A design review of a minibinder against a DUF2326 domain-containing protein

The starting design was a 66-residue minibinder with three helices and a single strand, directed at a DUF2326 domain-containing protein from Dialister, or possibly one domain of it. All outcomes here are predictions drawn from computed structures of the complex, and nothing was measured.

Target sequence: MSTSKLGVSTHVSKKFLDETVRLRSRINFLKTQNEGYDESQKLANETKDAKTRMEDARKSQLDTVQTIINQEMVRMDDFIYDGKQYAPEIKFSDAKNGNPKYTFGCDWNSGTGENYKNLIIFDLSVFKTTALPFIVHDSLIFKNIADLPIDKIMQLYMNSGKQVFISFDKHKAFTEYTAKTVYDTRVIELHSDGGELFGWSWAKKTENESGEVPSEDDEK

Starting design: MSFLLLQLTNPYIFIIIFDGDSKDEELKELLREIARYAAERAGKGRIITAEEVRRFVRRWLARRSR

Modelled complex:
């Protein structure tokens, strides 16, 4: 099940890495239980061999995942930026001191800029290369991203063949292509300027012709 | 209308438009709830229809009124 191995949600790497940390803790516990007699010496060797095989399998799985995701991130960065930017890279590392670790970023980017494009590329690369069933993005994720790259990102969403939930600020300026695409594919429009509190009266007034009554706060 | 036909023939893309910045935290919470709802359905091997999302959002907003 590739989706479970690579995580689920808009931040797939978080859940995958959290599971790795939990597994490391269990290994340490088992190792400390094997001290004692000469018989425990034999058991310790068998435990060490099993641990080595498990670590080798884990490293092999992590190397495969790392390669697949990094290759796709290069392809997507090249598509979005025409080869003019460096793709992000994820590296999984040994946690000799207890906790498994990863690094994510761009080797040539030591500043804090560019974080959002790297997150988008990571999410979309995992989305494409795994069985991850959907993604959810807030238009804030486009912060500091130019209009033409956003057009390319929109094309990636539209051609993904999987479920994508995207929120857009109605007043944010985009290219004509992106604005038309957003407007043509909207399914929900929320509005805050009618003297009502956030959201509920707008959704009903903009789209809803049903008889549903919003006056019941505690049960609906 | 071409918009309606695109929505009916594209069951995968769900764009939510909002108006304003003053409710960012409530929008973030709504998106988290949509993600939770979608994850529950995906765990059962289902995709979600646009009408199911609209109904979920309508109910969520109704609970927060008043």
């Amino acid at each position: 099940m590739s989706t479970s191995k690579l995580g689920v949600s808009t931040h797939v790497s978080k859940k995958f890495l959290d599971e790795t940390v939990r597994l490391r803790s269990r290994i340490n516990f088992l190792k400390t239980q094997n001290e004692g007699y000469d018989e425990s010496q034999k058991l310790a060797n068998e435990t060490k061999d099993a641990k080595t095989r498990m670590e080798d399998a884990r490293k092999s799985q992590l190397d495969t995942v790392q390669t697949i995701i990094n290759q796709e991130m290069v392809r997507m960065d090249d598509f979005i930026y025409d080869g003019k930017q460096y793709a992000p890279e994820i590296k999984f590392s040994d946690a000799k001191n207890g906790n498994p670790k990863y690094t994510f970023g761009c080797d040539w980017n030591s500043g804090t800029g560019e974080n959002y494009k790297n997150l988008i590329i990571f999410d979309l690369s995992v989305f494409k290369t795994t069985a991850l069933p959907f993604i959810v993005h807030d238009s804030l994720i486009f912060k500091n991203i130019a209009d033409l790259p956003i057009d390319k990102i929109m094309q990636l969403y539209m051609n993904s063949g999987k479920q994508v939930f995207i929120s857009f600020d109605k007043h944010k300026a985009f290219t004509e292509y992106t604005a038309k695409t957003v407007y043509d594919t909207r399914v929900i429009e929320l509005h805050s300027d009618g003297g009502e509190l956030f959201g509920w009266s707008w959704a009903k007034k903009t789209e809803n012709e049903s008889g549903e009554v919003p006056s019941e706060d505690d049960e609906k | 209308m071409s918009f309606l036909l695109l929505q009916l023939t594209n069951p995968y893309i769900f764009i939510i438009i909002f108006d304003g910045d003053s409710k960012d935290e409530e929008l973030k919470e709504l998106l988290r709830e949509i993600a939770r709802y979608a994850a529950e359905r995906a765990g059962k091997g289902r995709i979600i229809t646009a009408e199911e999302v609209r109904r979920f959002v309508r109910r969520w907003l109704a609970r927060r009124s008043r």

The binder's strand, running from I13 to D19, lay between two stretches of the target, V164 to K170 and V187 to L190, and formed backbone hydrogen bonds with both. Its second helix rested L31, I34, A38 and A39 on a patch that included the target's F134, V136 and F165. Its third helix reached the target's I188 through V57. Each step mutated the running best and was compared with it.

The first step tried Y12L with L27E, and predicted binding rose. In the loop before the strand, leucine kept the tyrosine's contacts with the target's G161, K162 and Q163 and its backbone bond to V164. The chemistry changed more in the second helix. L27 had simply leaned on the target's S167, whereas glutamate hydrogen-bonded to S167 and to both the side chain and backbone of S139. The binder settled differently, with its F18 gaining the target's L190 and leaving the side chains of F168 and D169. A carboxylate suits serine hydroxyls, which makes L27E the likelier contributor, though neither mutation was tested alone. Both were carried forward.

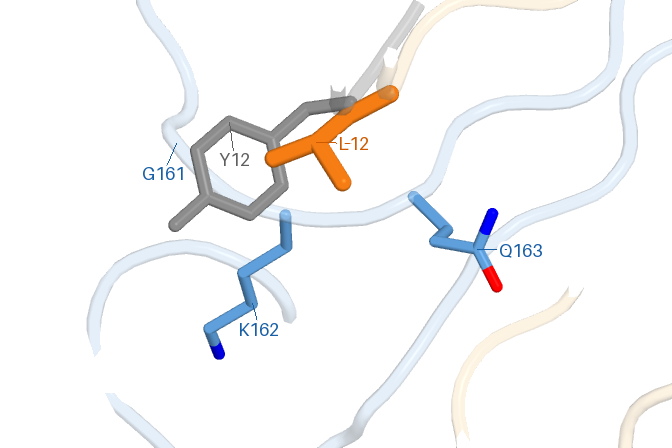
Y12L beside the target's G161, K162 and Q163, with the old side chain gray, the new one orange and target residues blue. The close-ups each come from a single predicted structure, whose polar contacts are dashed; only those that persist from model to model count as bonds in the text.

In the next step, A35I pushed modelled binding downward. The alanine, in the second helix, had only grazed the target's F134 and V136, and isoleucine made firmer contact with V136. However, the binder moved, its E27 lost the hydrogen bonds to the target's S139, and its D19 lost the backbone bond to L190. The added bulk probably displaced more than it contributed, and alanine stayed.

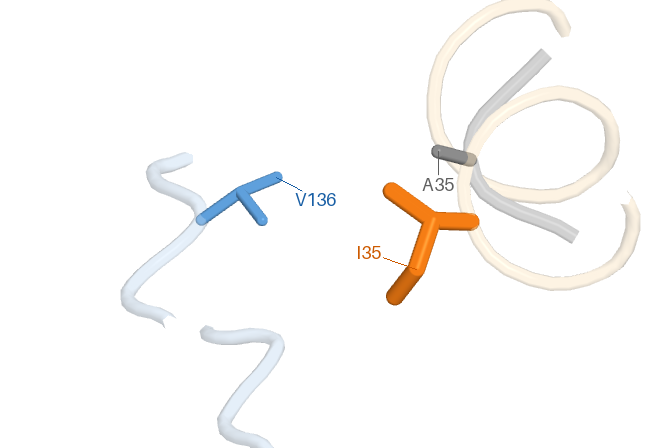
A35I near the target's V136, with the old binder laid onto the new pose.

As far as predicted binding went, I15R was severely detrimental. In the middle of the strand, the isoleucine had nestled among the target's I166, F168, V182, T185 and R186 while its backbone bonded to V187. With arginine, no reliable placement of the binder emerged, so there were no new contacts to read. A long, charged side chain is presumably a poor occupant of this largely hydrophobic pocket. The mutation was dropped.

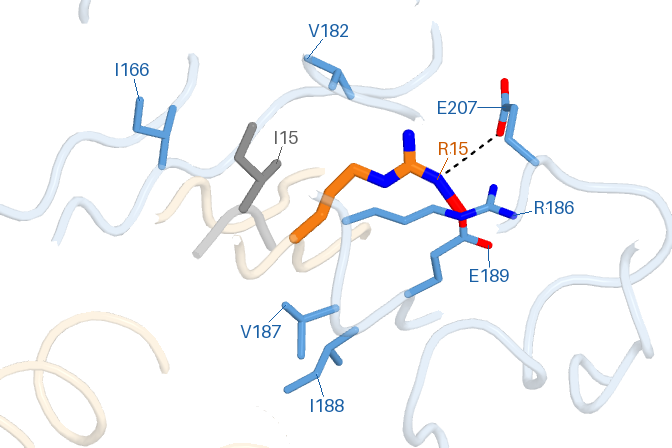
I15R with target residues including I166, V182, R186 and V187.

When L12Y and A35L went in together, the running best remained the better predicted binder. The restored tyrosine touched the same target loop as leucine had, while L35 only brushed the target's F165 and S167. The complex rearranged and picked up contacts elsewhere, but the binder's N10 lost a hydrogen bond to the target's M158, and D19 lost its hold on L190 and H191. This resembled the effect of A35I, although the two mutations could not be separated. Neither was kept.

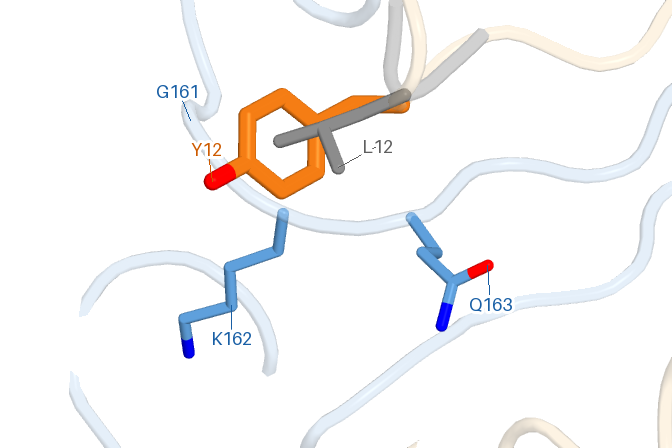
L12Y next to the target's G161, K162 and Q163.

The following step tried F3L with F14Y, and binding held steady in the model. Position 3, in the first helix, had no lasting contact with the target as either residue. On the strand, Y14 preserved the phenylalanine's backbone bonds to the target's V164 and I166 and its contacts with F165 and V187. The ring seemed to do the same job with a hydroxyl attached. A few contacts around the target's G161 and Q163 faded, and the running best was unchanged.

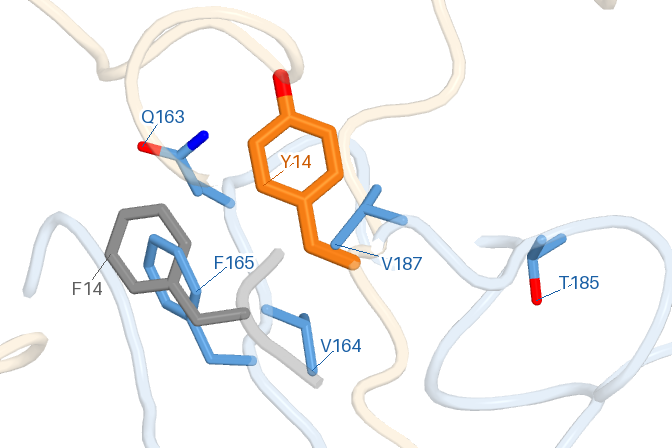
F14Y among the target's Q163, V164, F165, T185 and V187.

Pairing F18M with A39I sent predicted binding sharply downward. F18, near the end of the strand, had touched the target's S167 and L190 and made backbone bonds with F168 and K170. Methionine retained only the L190 contact. In the second helix, I39 met the target's F134 just as alanine had, and the binder as a whole was displaced. The lost strand pairing offers a plausible explanation, but either the flexible methionine or the bulkier isoleucine could have caused it. Both were discarded.

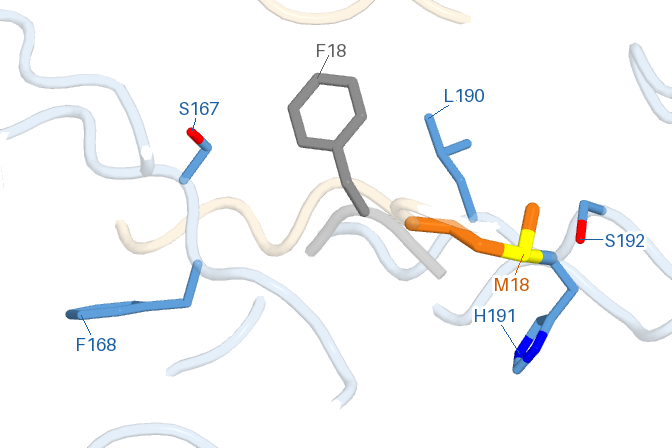
F18M with the target's S167, F168, L190, H191 and S192.

For expected binding, I15E was strongly detrimental. Glutamate replaced the isoleucine that had sat against the target's I166, F168 and V182, and the model could not settle on a dependable complex. Since opposite charges had fared alike, the likely problem was burying any charge in that pocket at the expense of a hydrophobic side chain. Isoleucine remained.

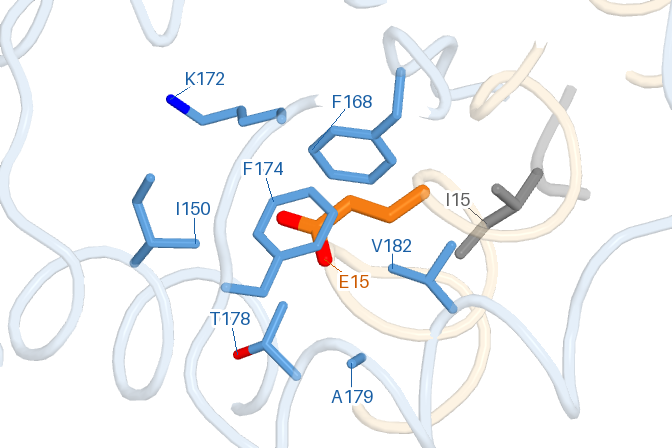
I15E near the target's F168, T178, A179 and V182, with the variant laid onto the earlier design's pose.

With A35M in place, the design fell behind the running best in predicted binding. Methionine reached the target's F165 and I166, well beyond the alanine's light touch on F134 and V136. Yet the binder moved again, its I16 left the target's S167, and its D19 parted from L190 and H191. Every larger residue tried at position 35 had come with a changed pose and a lost backbone bond at D19, suggesting that the helix needed a small residue there to sit close. The mutation was set aside.

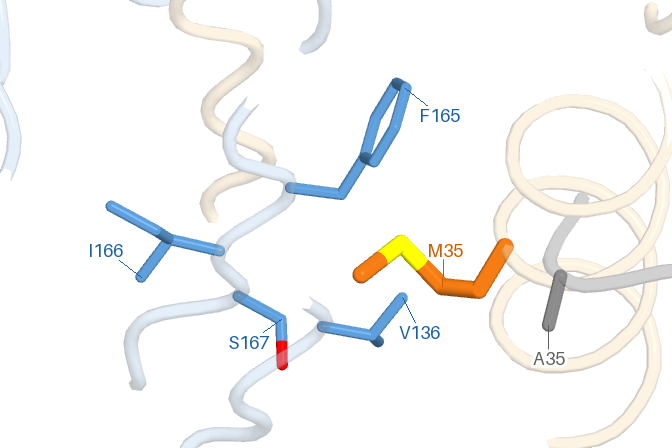
A35M with the target's V136, F165, I166 and S167, the old binder laid onto the new pose.

Another step tried V57Y, and computed binding dropped. In the third helix, valine had touched the target's I188 and L190. Tyrosine kept both and extended to E196, but the binder's nearby R54 lost its hydrogen bond to the backbone of the target's V187. The large ring may have disturbed the seating of this helix, so that the extra contact did not pay. Valine was retained.

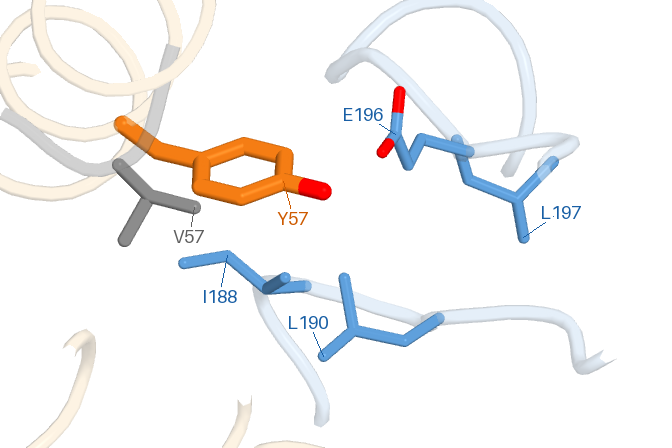
V57Y beside the target's I188, L190, E196 and L197.

Shortening the strand's first side chain with I13V pushed predicted binding upward. Isoleucine had lain against the target's M158 and V164, and valine held both while adding T185. The binder adjusted its position, and its N10 also came to rest on the target's M158. Valine is still branched, hydrophobic and well suited to a strand, and having one carbon fewer may have allowed a snugger fit. This variant became the running best.

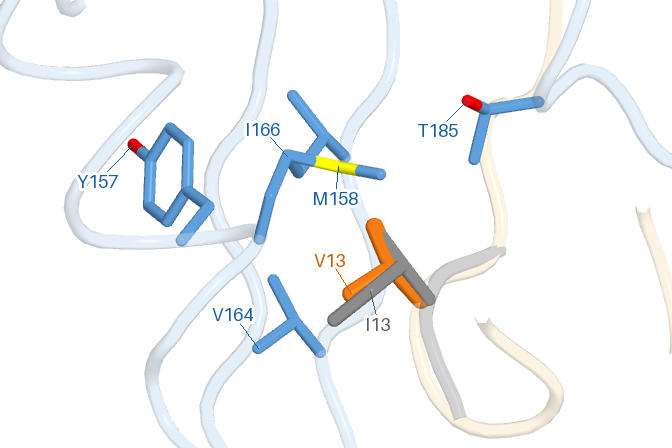
I13V among the target's Y157, M158, V164, I166 and T185, with the old binder laid onto the new pose.

As far as modelled binding was concerned, I48V was neutral. This loop residue hydrogen-bonded to the target's Q163 through its backbone, and valine did the same despite some movement of the binder. A main-chain interaction would be expected to tolerate so modest a side-chain change. The mutation was not adopted.

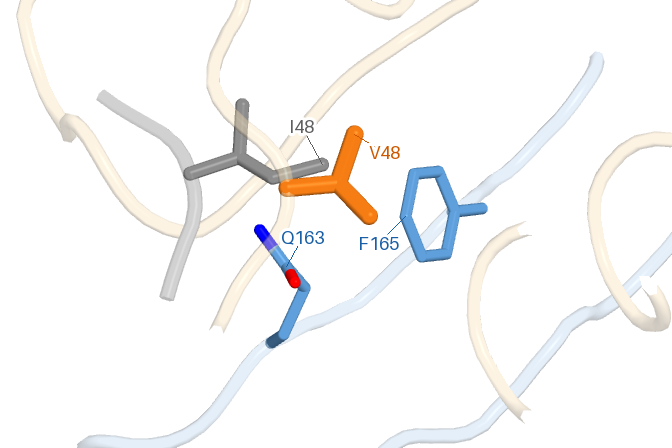
I48V near the target's Q163 and F165.

Introducing R58W produced a design that roughly matched the running best in predicted binding. Neither arginine nor tryptophan at this third-helix position engaged the target consistently, so the large aromatic group apparently had nothing to grip. Arginine stayed.

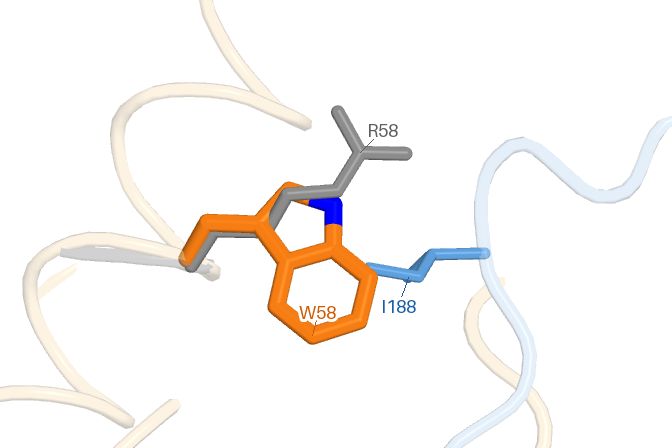
R58W and the target's I188, with the old binder laid onto the new pose.

The next step tried R32A, and binding held about level, per the model. Although it neighbored the binder's interface residue L31 in the second helix, the arginine had no persistent target contact, and neither did alanine. Removing the charge seemed to cost the interface nothing, and the running best stood.

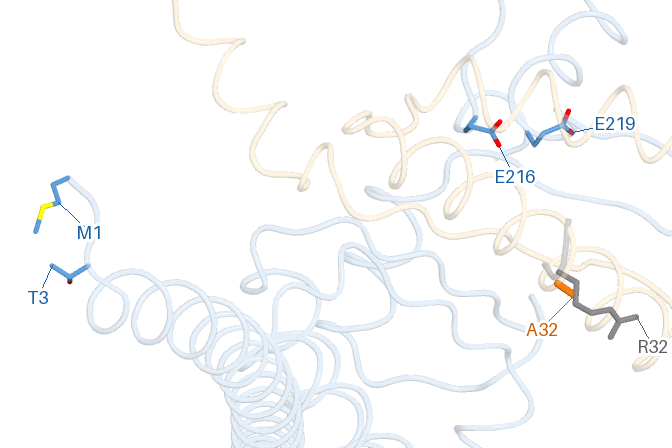
R32A shown with the target's M1, T3, E216 and E219.

Combining I17V with I48V moved predicted binding essentially nowhere. On the strand, V17 kept the isoleucine's backbone bonds to the target's I188 and L190 and its contacts with K170 and E189, and added R186. V48 still bonded to the target's Q163 and also touched F165, while the binder's L12 and I47 slipped away from Q163. Given that I48V alone had been neutral, position 17 appeared to accept either branched residue. Neither mutation was carried forward.

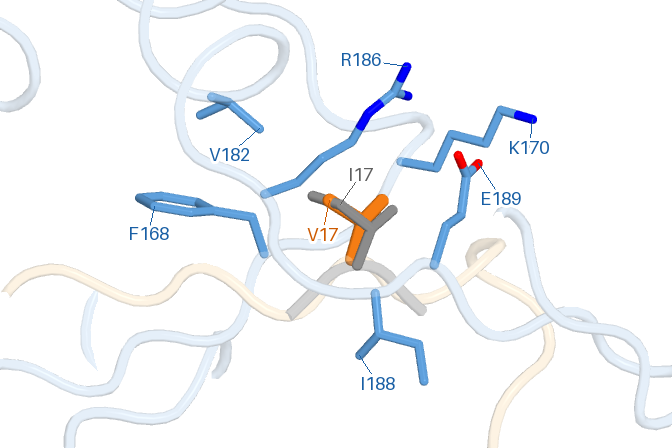
I17V with the target's F168, K170, V182, R186, I188 and E189.

For predicted binding, A38E with V57P was highly detrimental. A38, in the second helix, had sat against the target's F134 and F165, and V57, in the third, against I188. The variant gave no trustworthy docked arrangement. Glutamate would bring charge and bulk to an aromatic patch, and proline would interrupt a helix's backbone hydrogen bonding, so either or both could have been responsible. The pair was rejected.

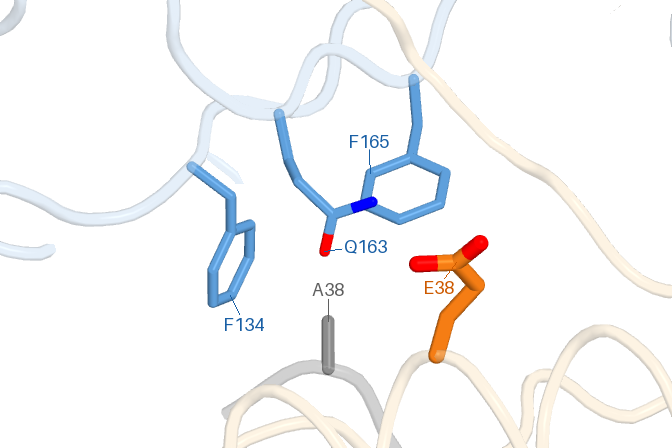
A38E near the target's F134, Q163 and F165, with the variant laid onto the earlier design's pose.

When K23Y went ahead, the variant was about equal to the running best as a predicted binder. The lysine, in the loop after the strand, had no stable target contact in that design. Tyrosine lay against the target's H191 and S192 and hydrogen-bonded to their backbones, with some repositioning of the binder. The contacts did not explain why these additions brought no gain, and lysine was kept.

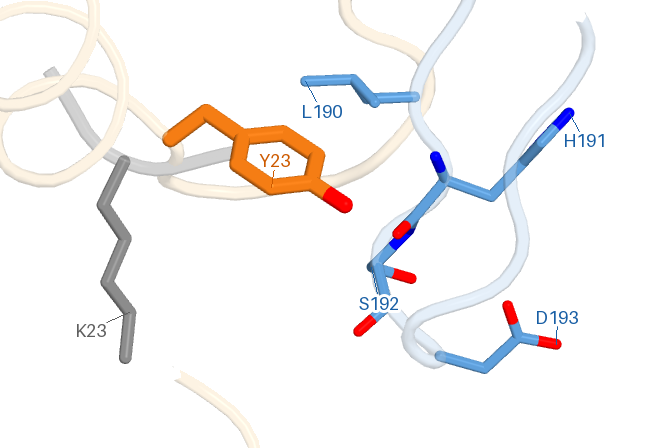
K23Y beside the target's L190, H191, S192 and D193, with the old binder laid onto the new pose.

The best design overall carried Y12L, I13V and L27E. It was predicted to bind better than the starting design, and its interface was modelled with confidence.

Final design: MSFLLLQLTNPLVFIIIFDGDSKDEEEKELLREIARYAAERAGKGRIITAEEVRRFVRRWLARRSR

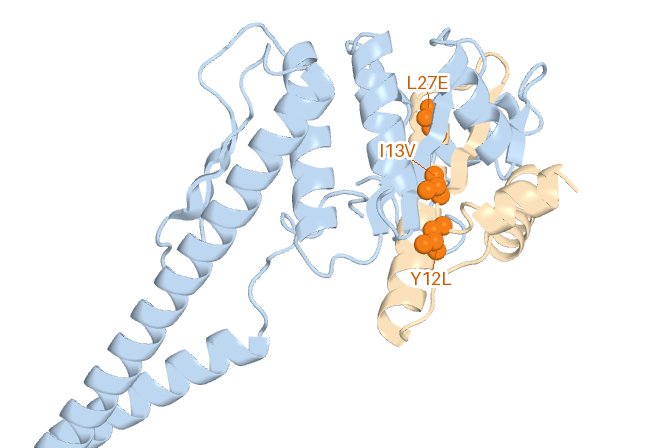
The whole final complex, with the target pale blue, the binder pale orange and the side chains that differ from the start as orange spheres.

For this target, the predictions favor a binder whose strand, at positions 13 to 19, keeps backbone bonds with both flanking target segments, V164 to K170 and V187 to L190. Along that strand they favor valine at 13 against the target's M158, V164 and T185, an aromatic ring at 14, hydrophobic isoleucine at 15, and either isoleucine or valine at 17. Phenylalanine at 18 and aspartate at 19, which bonds to the target's H171, are the prudent choices at its far end.

Beyond the strand, the predictions favor glutamate at 27 facing the target's S139 and S167, an advantage seen only together with leucine at 12. They also favor a small residue at 35 and compact valine at 57, with alanine the cautious choice at 38 and 39, against the target's F134. The clearest things to avoid are charge at 15 and bulk at 35, followed by tyrosine at 57 and the pairs F18M with A39I and A38E with V57P. The changes tried at 3, 23, 32, 48 and 58 made little predicted difference, and extra contacts tended not to pay when existing hydrogen bonds were lost with them.